# A nanobody against a phage tail assembly chaperone

A tryptophan on one of the target's strands offers its broad indole ring to the binder, beside a short helix and a loop that mix hydrophobic and acidic side chains. The target is a phage tail assembly chaperone from the Pseudomonas syringae group, or possibly one domain of it, and the binder is a nanobody (VHH). Every structure and every effect on binding described here comes from computation, and none has been measured.

Target sequence: MKTQKGHWYAHIQTARVVWIFTQADLPEFNENDIEVIDVTSLAPRPQVGWVVIDGVLEPPPDQSVVELAAVERVWRDGQLTATQWLTGRHRDEIDLGDVLTLTADQYVELLTFRKALRDWPQGAQFPYATHRPSPPDWMAAQAL

Starting nanobody: EVQLVESGGGLVQAGGSLRLSCVASGIDSSLEAAAWYRQPPGNERDWVATIYGEFTIYADSVKGRFTVSRDNAKNTLYLQMNSLEPEDTATYYCWDGDSEIWGQGTLVTVSS

The two are predicted to dock like this:
Amino acid sequence: MKTQKGHWYAHIQTARVVWIFTQADLPEFNENDIEVIDVTSLAPRPQVGWVVIDGVLEPPPDQSVVELAAVERVWRDGQLTATQWLTGRHRDEIDLGDVLTLTADQYVELLTFRKALRDWPQGAQFPYATHRPSPPDWMAAQAL
Amino acid sequence: EVQLVESGGGLVQAGGSLRLSCVASGIDSSLEAAAWYRQPPGNERDWVATIYGEFTIYADSVKGRFTVSRDNAKNTLYLQMNSLEPEDTATYYCWDGDSEIWGQGTLVTVSS
């Protein structure tokens, strides 16, 4: 059996998708050796871990947790990016001997928040957004 | 930047053996789904073998003579080529399915 350019295929083993591949990954295969389904027209596209039930590909239980995890990592990275300039300004002010914009306590709170962001994916309550690290109160008040 | 670097090519007598290596480097580089291709002089690039996890698949022309393997600790794909024939003369390329990139190739010449 030869695969086609522009098509997507699912390798099925024990009624589960174990691999999603294209022609460049595998140009041909023996149908007696592996079970393959053409998934080119399926929406959403099946992923590794999906199951075959009565000839139909379905997401496994807990697929929504995987999708939540992806969203939470994007949010966390955005928060780290958005707050990076605050740490840079504080260090520049120290190095120059300037008047500090953040108090020592505020700077500790900033660093504590940024550490919580870095650790968010390792937390027991990840990826549920209601348990996201909270910014210091002074940071939200200065959004104006 | 992901890079694939093949090595181990050279001149070998018919019936001989060579082992090719493909080292992947860079952010998000992976050889979980990877393949070997070859391009004989003046011809199109032909598929040789594919590996995914512990699953391996070979083109009929190389079954029983070639073995693909992977060392995850070194992020390296291997192609062991035994019982080489003059028809195996080609530039051998590594393909990484996750990054969808090719290596630069390594030349294998099998003399009679």

Residues are numbered sequentially along each chain, without an antibody numbering scheme. In the starting model, the target's tryptophan, W19, meets A33 and Y52 from the binder's first and second complementarity-determining regions (CDR1 and CDR2). The binder's W47, T50 and I57 gather around target L26, while its Y37 and W95 meet the helix carrying target A24 and D25. Each round makes one replacement in the baseline, which is the best design so far.

## CDR2 and the target's strands

Round 1 replaces F with N at position 55 of the binder, where the phenyl ring rests against target H11. Predicted affinity falls steeply, and the starting design remains the baseline. The variant cannot be placed on the target with confidence, so it has no new contacts to interpret. A plausible explanation is that a small, polar amide cannot supply the broad nonpolar surface of a ring.

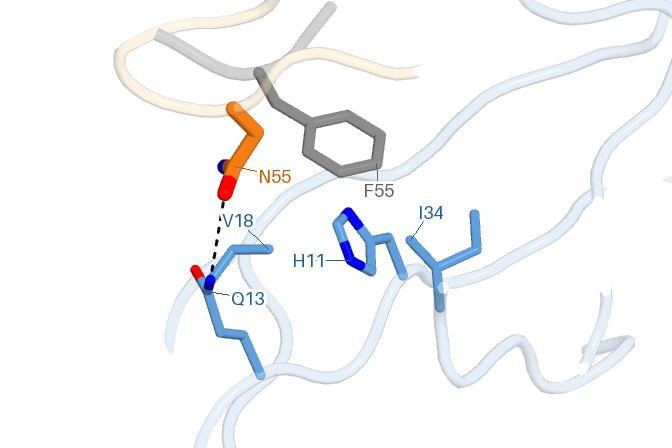
F to N at binder position 55, with the old side chain in gray, the new one in orange, and target H11, Q13, V18 and I34 in blue. Throughout, dashed lines are the polar contacts of just the one model drawn; the text goes by what most predictions agree on, which may be fewer bonds.

Round 2 changes Y to V at position 52. This binder tyrosine lies against target V18 and W19 and forms a hydrogen bond with the V18 backbone. The replacement is predicted to be severely damaging and is dropped. No reliable complex emerges. Valine is short and branches close to the backbone, so it probably cannot cover the tryptophan as a flat ring does.

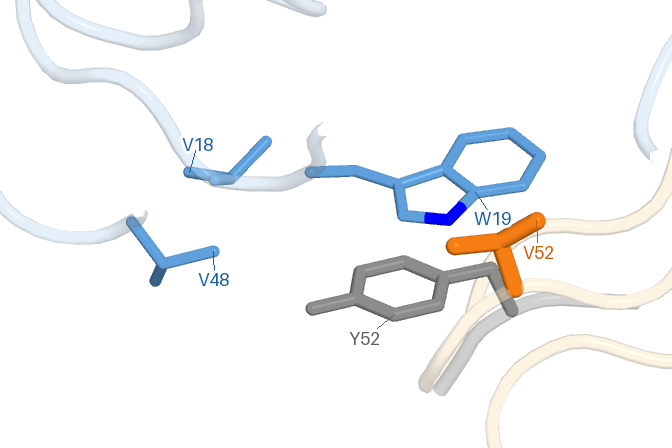
Y to V at binder position 52, overlaid on the earlier design's pose, with target V18, W19 and V48.

Round 3 tries Y to L at position 52, replacing the same ring beside target V18 and W19. Predicted affinity drops far below that of the baseline, which keeps its tyrosine. The binding arrangement is again uncertain. Leucine reaches farther than valine and is also hydrophobic, so the two results suggest that hydrophobicity alone is insufficient here.

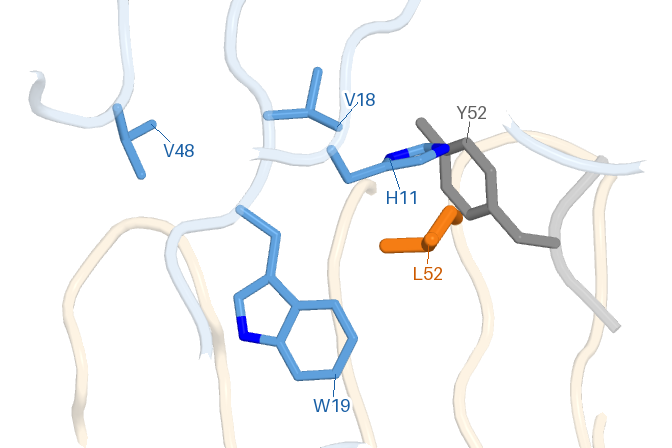
Y to L at binder position 52, shown with target H11, V18, W19 and V48.

## The surface around target W19 and D25

Round 4 moves to CDR1, changing A to I at position 33, where the binder's methyl group sits against target W19. The replacement is predicted to be tolerated, with no clear gain, and alanine stays.

Although larger, isoleucine only grazes W19. Elsewhere, binder Y37 and T50 lose their hydrogen bonds to the target backbone, and binder Y52 loses its packing against target V18. Binder D60 gains a hydrogen bond to target N30 but also approaches the like charge of target D33. The interface appears to accommodate the extra bulk through shifts that roughly cancel.

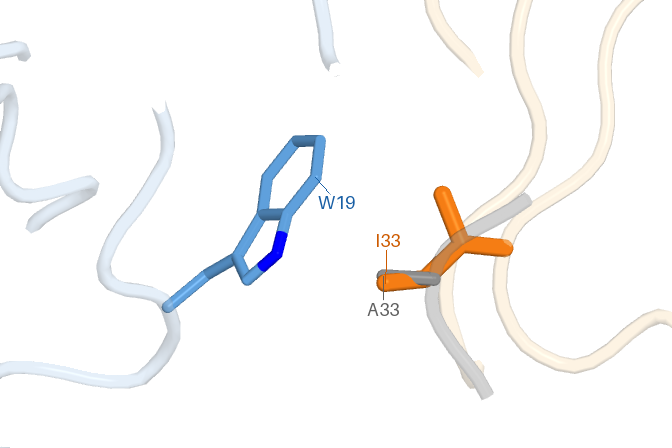
A to I at binder position 33, beside target W19.

Round 5 changes E to K at position 100 in CDR3, where the glutamate has no consistent contact with the target. Predicted affinity rises, and K100 enters the baseline. The lysine forms a salt bridge with target D25. This part of the target is acidic, so the gain may reflect the new ion pair, the removal of a negative charge from the binder, or both. A residue with no lasting contact can still be close enough for its charge to matter.

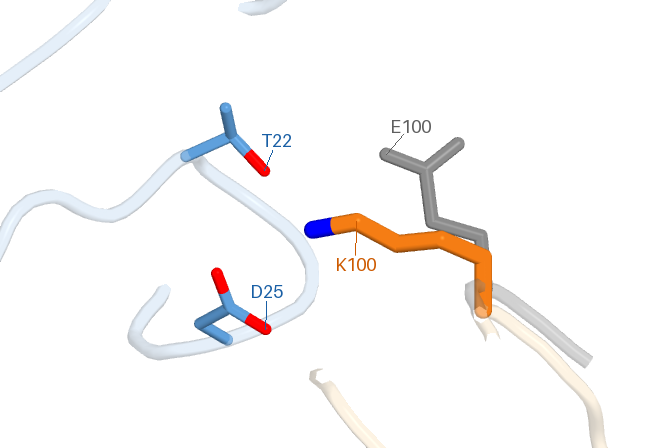
E to K at binder position 100, with target T22 and D25.

Round 6 replaces Y with H at position 52. In the current baseline, the tyrosine contacts target W19 and makes its hydrogen bond to the backbone of target V18. The replacement is predicted to be advantageous, so the baseline now carries H52 and K100.

Histidine keeps the W19 contact and gives up the hydrogen bond. Binder F55 now reaches W19 too, and binder I57 gains a contact with target F29, while the salt bridge from binder K100 to target D25 disappears. A smaller flat ring may preserve the packing against the tryptophan while letting its neighbors settle closer. The design advances despite losing these polar interactions, so neither seems indispensable.

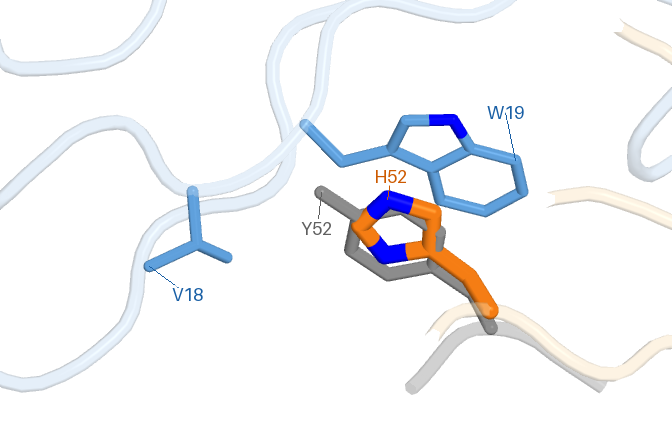
Y to H at binder position 52, next to target V18 and W19.

Round 7 changes G to R at position 97, a CDR3 glycine that only brushes target D25. A large fall in predicted affinity follows, and glycine is retained. There is no dependable placement from which to read the cause. Although arginine could in principle pair with an aspartate, there may be no room for it here, or the loop may need a backbone shape that glycine adopts more easily.

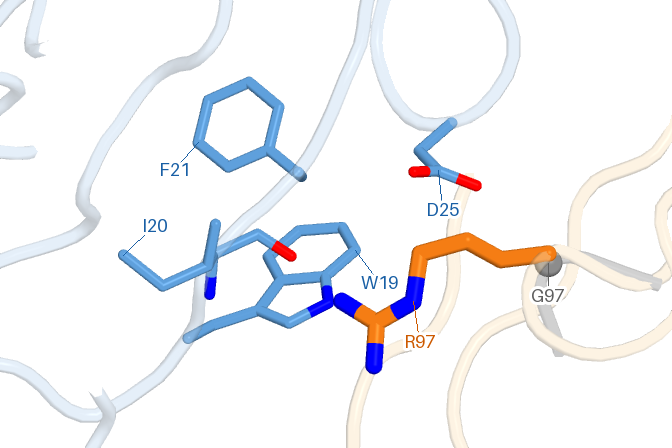
G to R at binder position 97, superimposed on the earlier design's pose, with target W19, I20, F21 and D25.

Round 8 tries H to R at position 52, where the histidine leans on target W19. This is predicted to be highly damaging, and H52 stays. The variant has no convincing bound arrangement. Arginine can stack on tryptophan, but its flat, charged group sits at the end of a long, flexible chain and may overshoot the space that a compact ring fills.

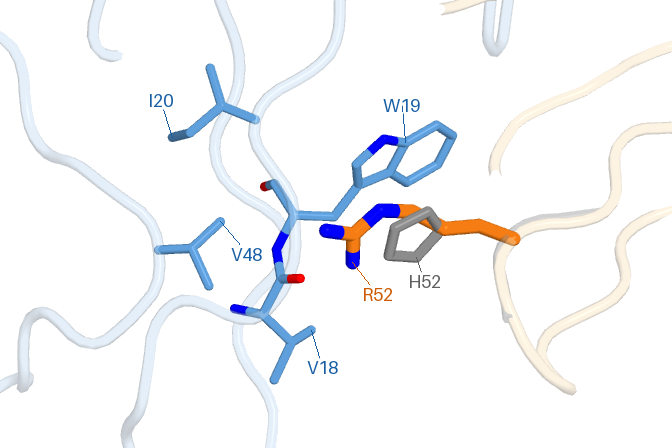
H to R at binder position 52, laid over the earlier design's pose, with target V18, W19, I20 and V48.

## CDR2 and the target's hydrophobic patch

Round 9 replaces I with Y at position 57, where the binder's isoleucine touches target L26 and F29. Predicted affinity falls, and the baseline is unchanged.

The tyrosine keeps L26 and trades F29 for target I34. Binder F55 gains target Q13, but binder T50 and F55 both lose contact with target W19, and binder Y37 loses target P27. The cost could lie in this rearrangement or in bringing a polar hydroxyl among nonpolar side chains.

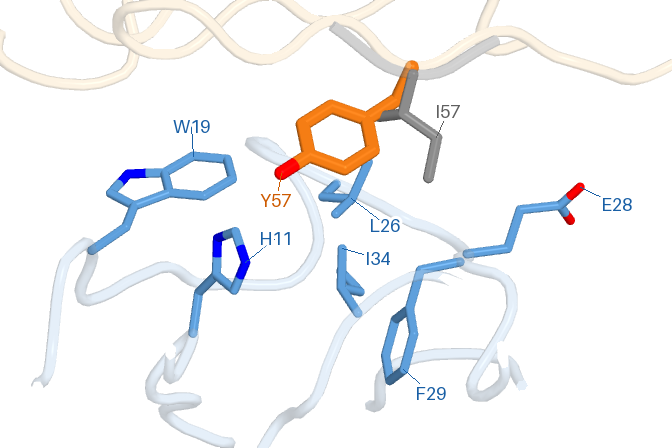
I to Y at binder position 57, among target H11, W19, L26, E28, F29 and I34.

Round 10 changes F to E at position 55, whose ring now contacts target H11, W19 and I34. Predicted affinity falls sharply, so phenylalanine remains. The model gives no trustworthy view of the new contacts. Glutamate probably suffers both from losing the ring and from placing a negative charge against a largely nonpolar patch near acidic target residues.

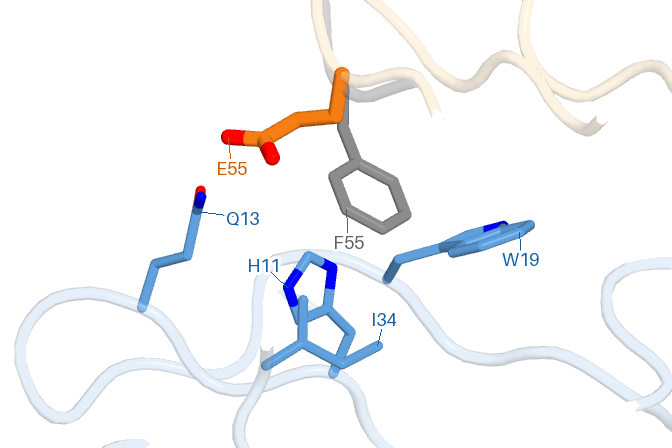
F to E at binder position 55, overlaid on the earlier design's pose, with target H11, Q13, W19 and I34.

Round 11 changes T to F at position 50. The binder's threonine fits against target W19 and L26 and forms a hydrogen bond with the backbone of target D25. The replacement is predicted to be very damaging and is discarded. How this variant would sit on the target is unresolved. Phenylalanine cannot make the side-chain hydrogen bond and is probably too large for the space, but this round cannot separate those effects.

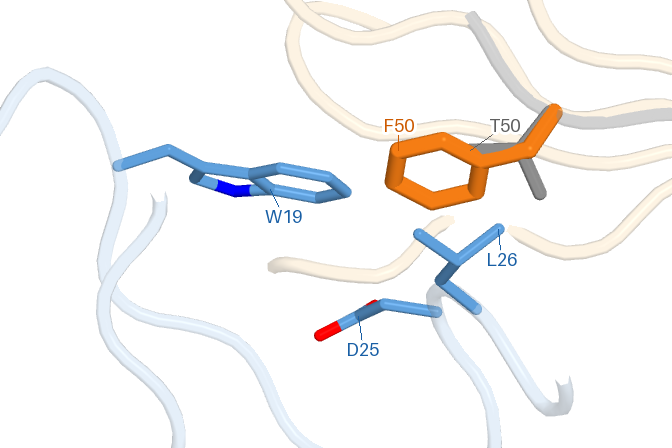
T to F at binder position 50, placed on the earlier design's pose, with target W19, D25 and L26.

Round 12 replaces H with F at position 52, exchanging the ring that meets target W19. Predicted affinity falls, though less drastically than with arginine, and histidine is kept.

Phenylalanine contacts target V18 and W19, but binder T50 loses W19, and binder F55 loses both W19 and target H11. Of the residues tried at position 52, only the aromatic Y, H and F give a defined complex. Histidine may suit it best because its smaller, more polar ring leaves neighboring side chains better placed.

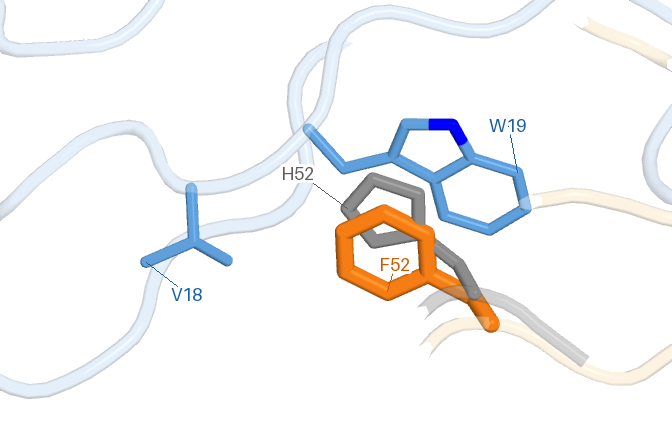
H to F at binder position 52, with target V18 and W19.

## Across the binder's CDR loops

Round 13 changes S to G at position 29, a CDR1 serine with no sustained target contact. Predicted affinity is essentially unchanged, and the baseline keeps serine. Glycine makes no lasting contact either, so the replacement is probably tolerated because it lies away from the interface.

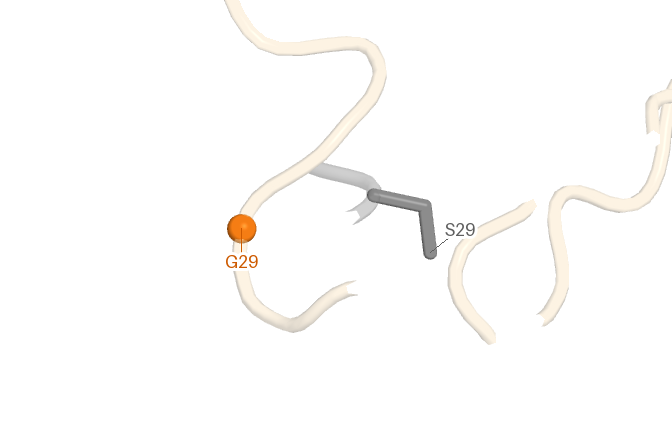
S to G at binder position 29, with the old binder laid onto the new pose and no target residue near enough to draw.

Round 14 tries I to F at position 57, where isoleucine still lies against target L26 and F29. Predicted affinity rises, and F57 joins H52 and K100 in the baseline.

The new ring contacts target L26 and I34. Binder F55 gains target Q13, binder T50 and F55 lose target W19, and binder D60 comes near the like charge of target E28. Much of this also happens with tyrosine in round 9, so the contacts alone do not explain the opposite outcomes. Because the two rings differ only by a hydroxyl, a reasonable inference is that the patch rewards a larger nonpolar surface but penalizes a polar group that must shed water without finding a partner.

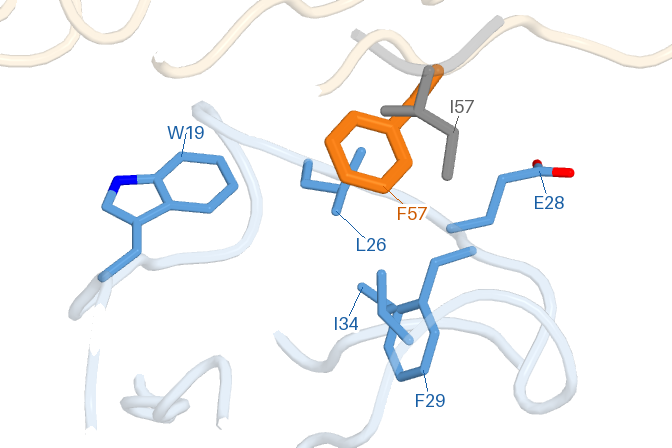
I to F at binder position 57, among target W19, L26, E28, F29 and I34.

Round 15 changes W to N at position 95 in CDR3. This binder tryptophan rests on target A24 and forms a hydrogen bond with target D25. The replacement is predicted to be strongly damaging, and W95 stays. Asparagine makes no consistent target contact, and binder F55 also loses target I34. An amide can donate a hydrogen bond, but this one probably lacks both the reach and the packing surface of the indole.

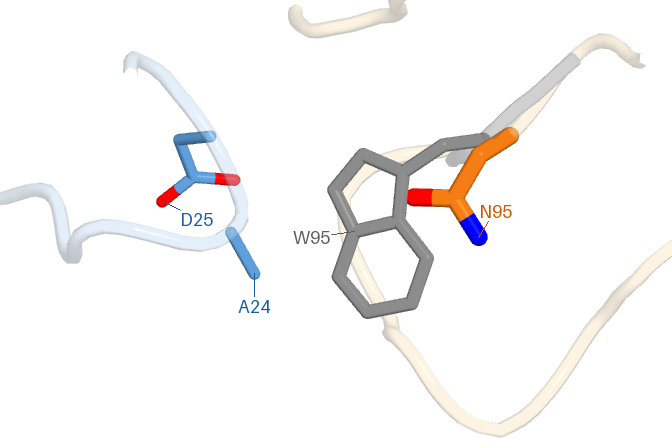
W to N at binder position 95, with target A24 and D25.

Round 16 replaces F with Q at position 55, where the ring now touches target H11, Q13 and I34. Predicted affinity falls by a wide margin, leaving the baseline as it is. No reliable binding geometry is found. Glutamine is longer than asparagine and lacks the charge of glutamate, yet all three fare badly, which points to the missing nonpolar ring as the shared cause.

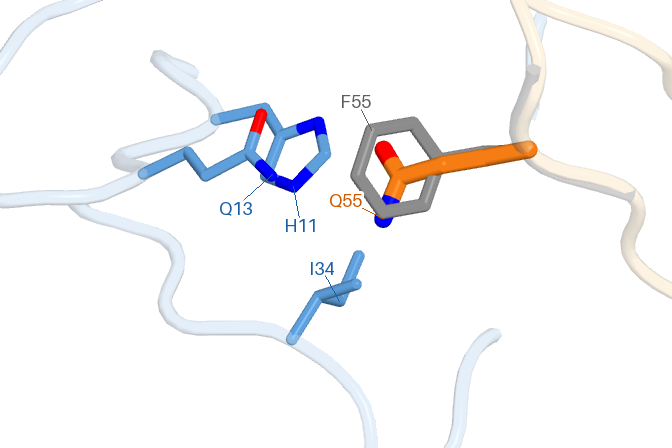
F to Q at binder position 55, superimposed on the earlier design's pose, with target H11, Q13 and I34.

## The whole interface

The best design is the baseline from round 14, carrying E to K at position 100, Y to H at position 52 and I to F at position 57. Its predicted binding is far better than that of the starting nanobody, although confidence in the modelled interface is only moderate.

Final nanobody: EVQLVESGGGLVQAGGSLRLSCVASGIDSSLEAAAWYRQPPGNERDWVATIHGEFTFYADSVKGRFTVSRDNAKNTLYLQMNSLEPEDTATYYCWDGDSKIWGQGTLVTVSS

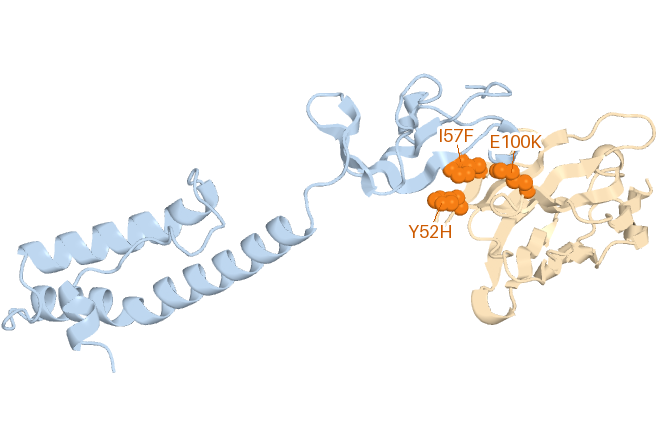
The whole final complex, with the target in pale blue, the binder in pale orange and the side chains that differ from the start as orange spheres.

The predictions favor a binder that covers this target with well-fitted rings. In CDR2, that means a compact histidine at position 52 against target W19, a phenylalanine at 55 against target H11, Q13 and I34, and another at 57 against target L26 and I34. They also favor a small hydrogen-bonding threonine at binder position 50 and a tryptophan at 95 that reaches target A24 and D25. Binder Y37 and W47 add framework contacts, though neither is tested by replacement. Lysine is preferred to glutamate at binder position 100, even though its salt bridge is absent from the final model, while positions 29 and 33 tolerate the replacements tried.

On the binder, the predictions argue against aliphatic or long charged side chains at 52, amides or acids at 55, a hydroxyl on the ring at 57, a short polar residue at 95, and bulky replacements for T50 or G97.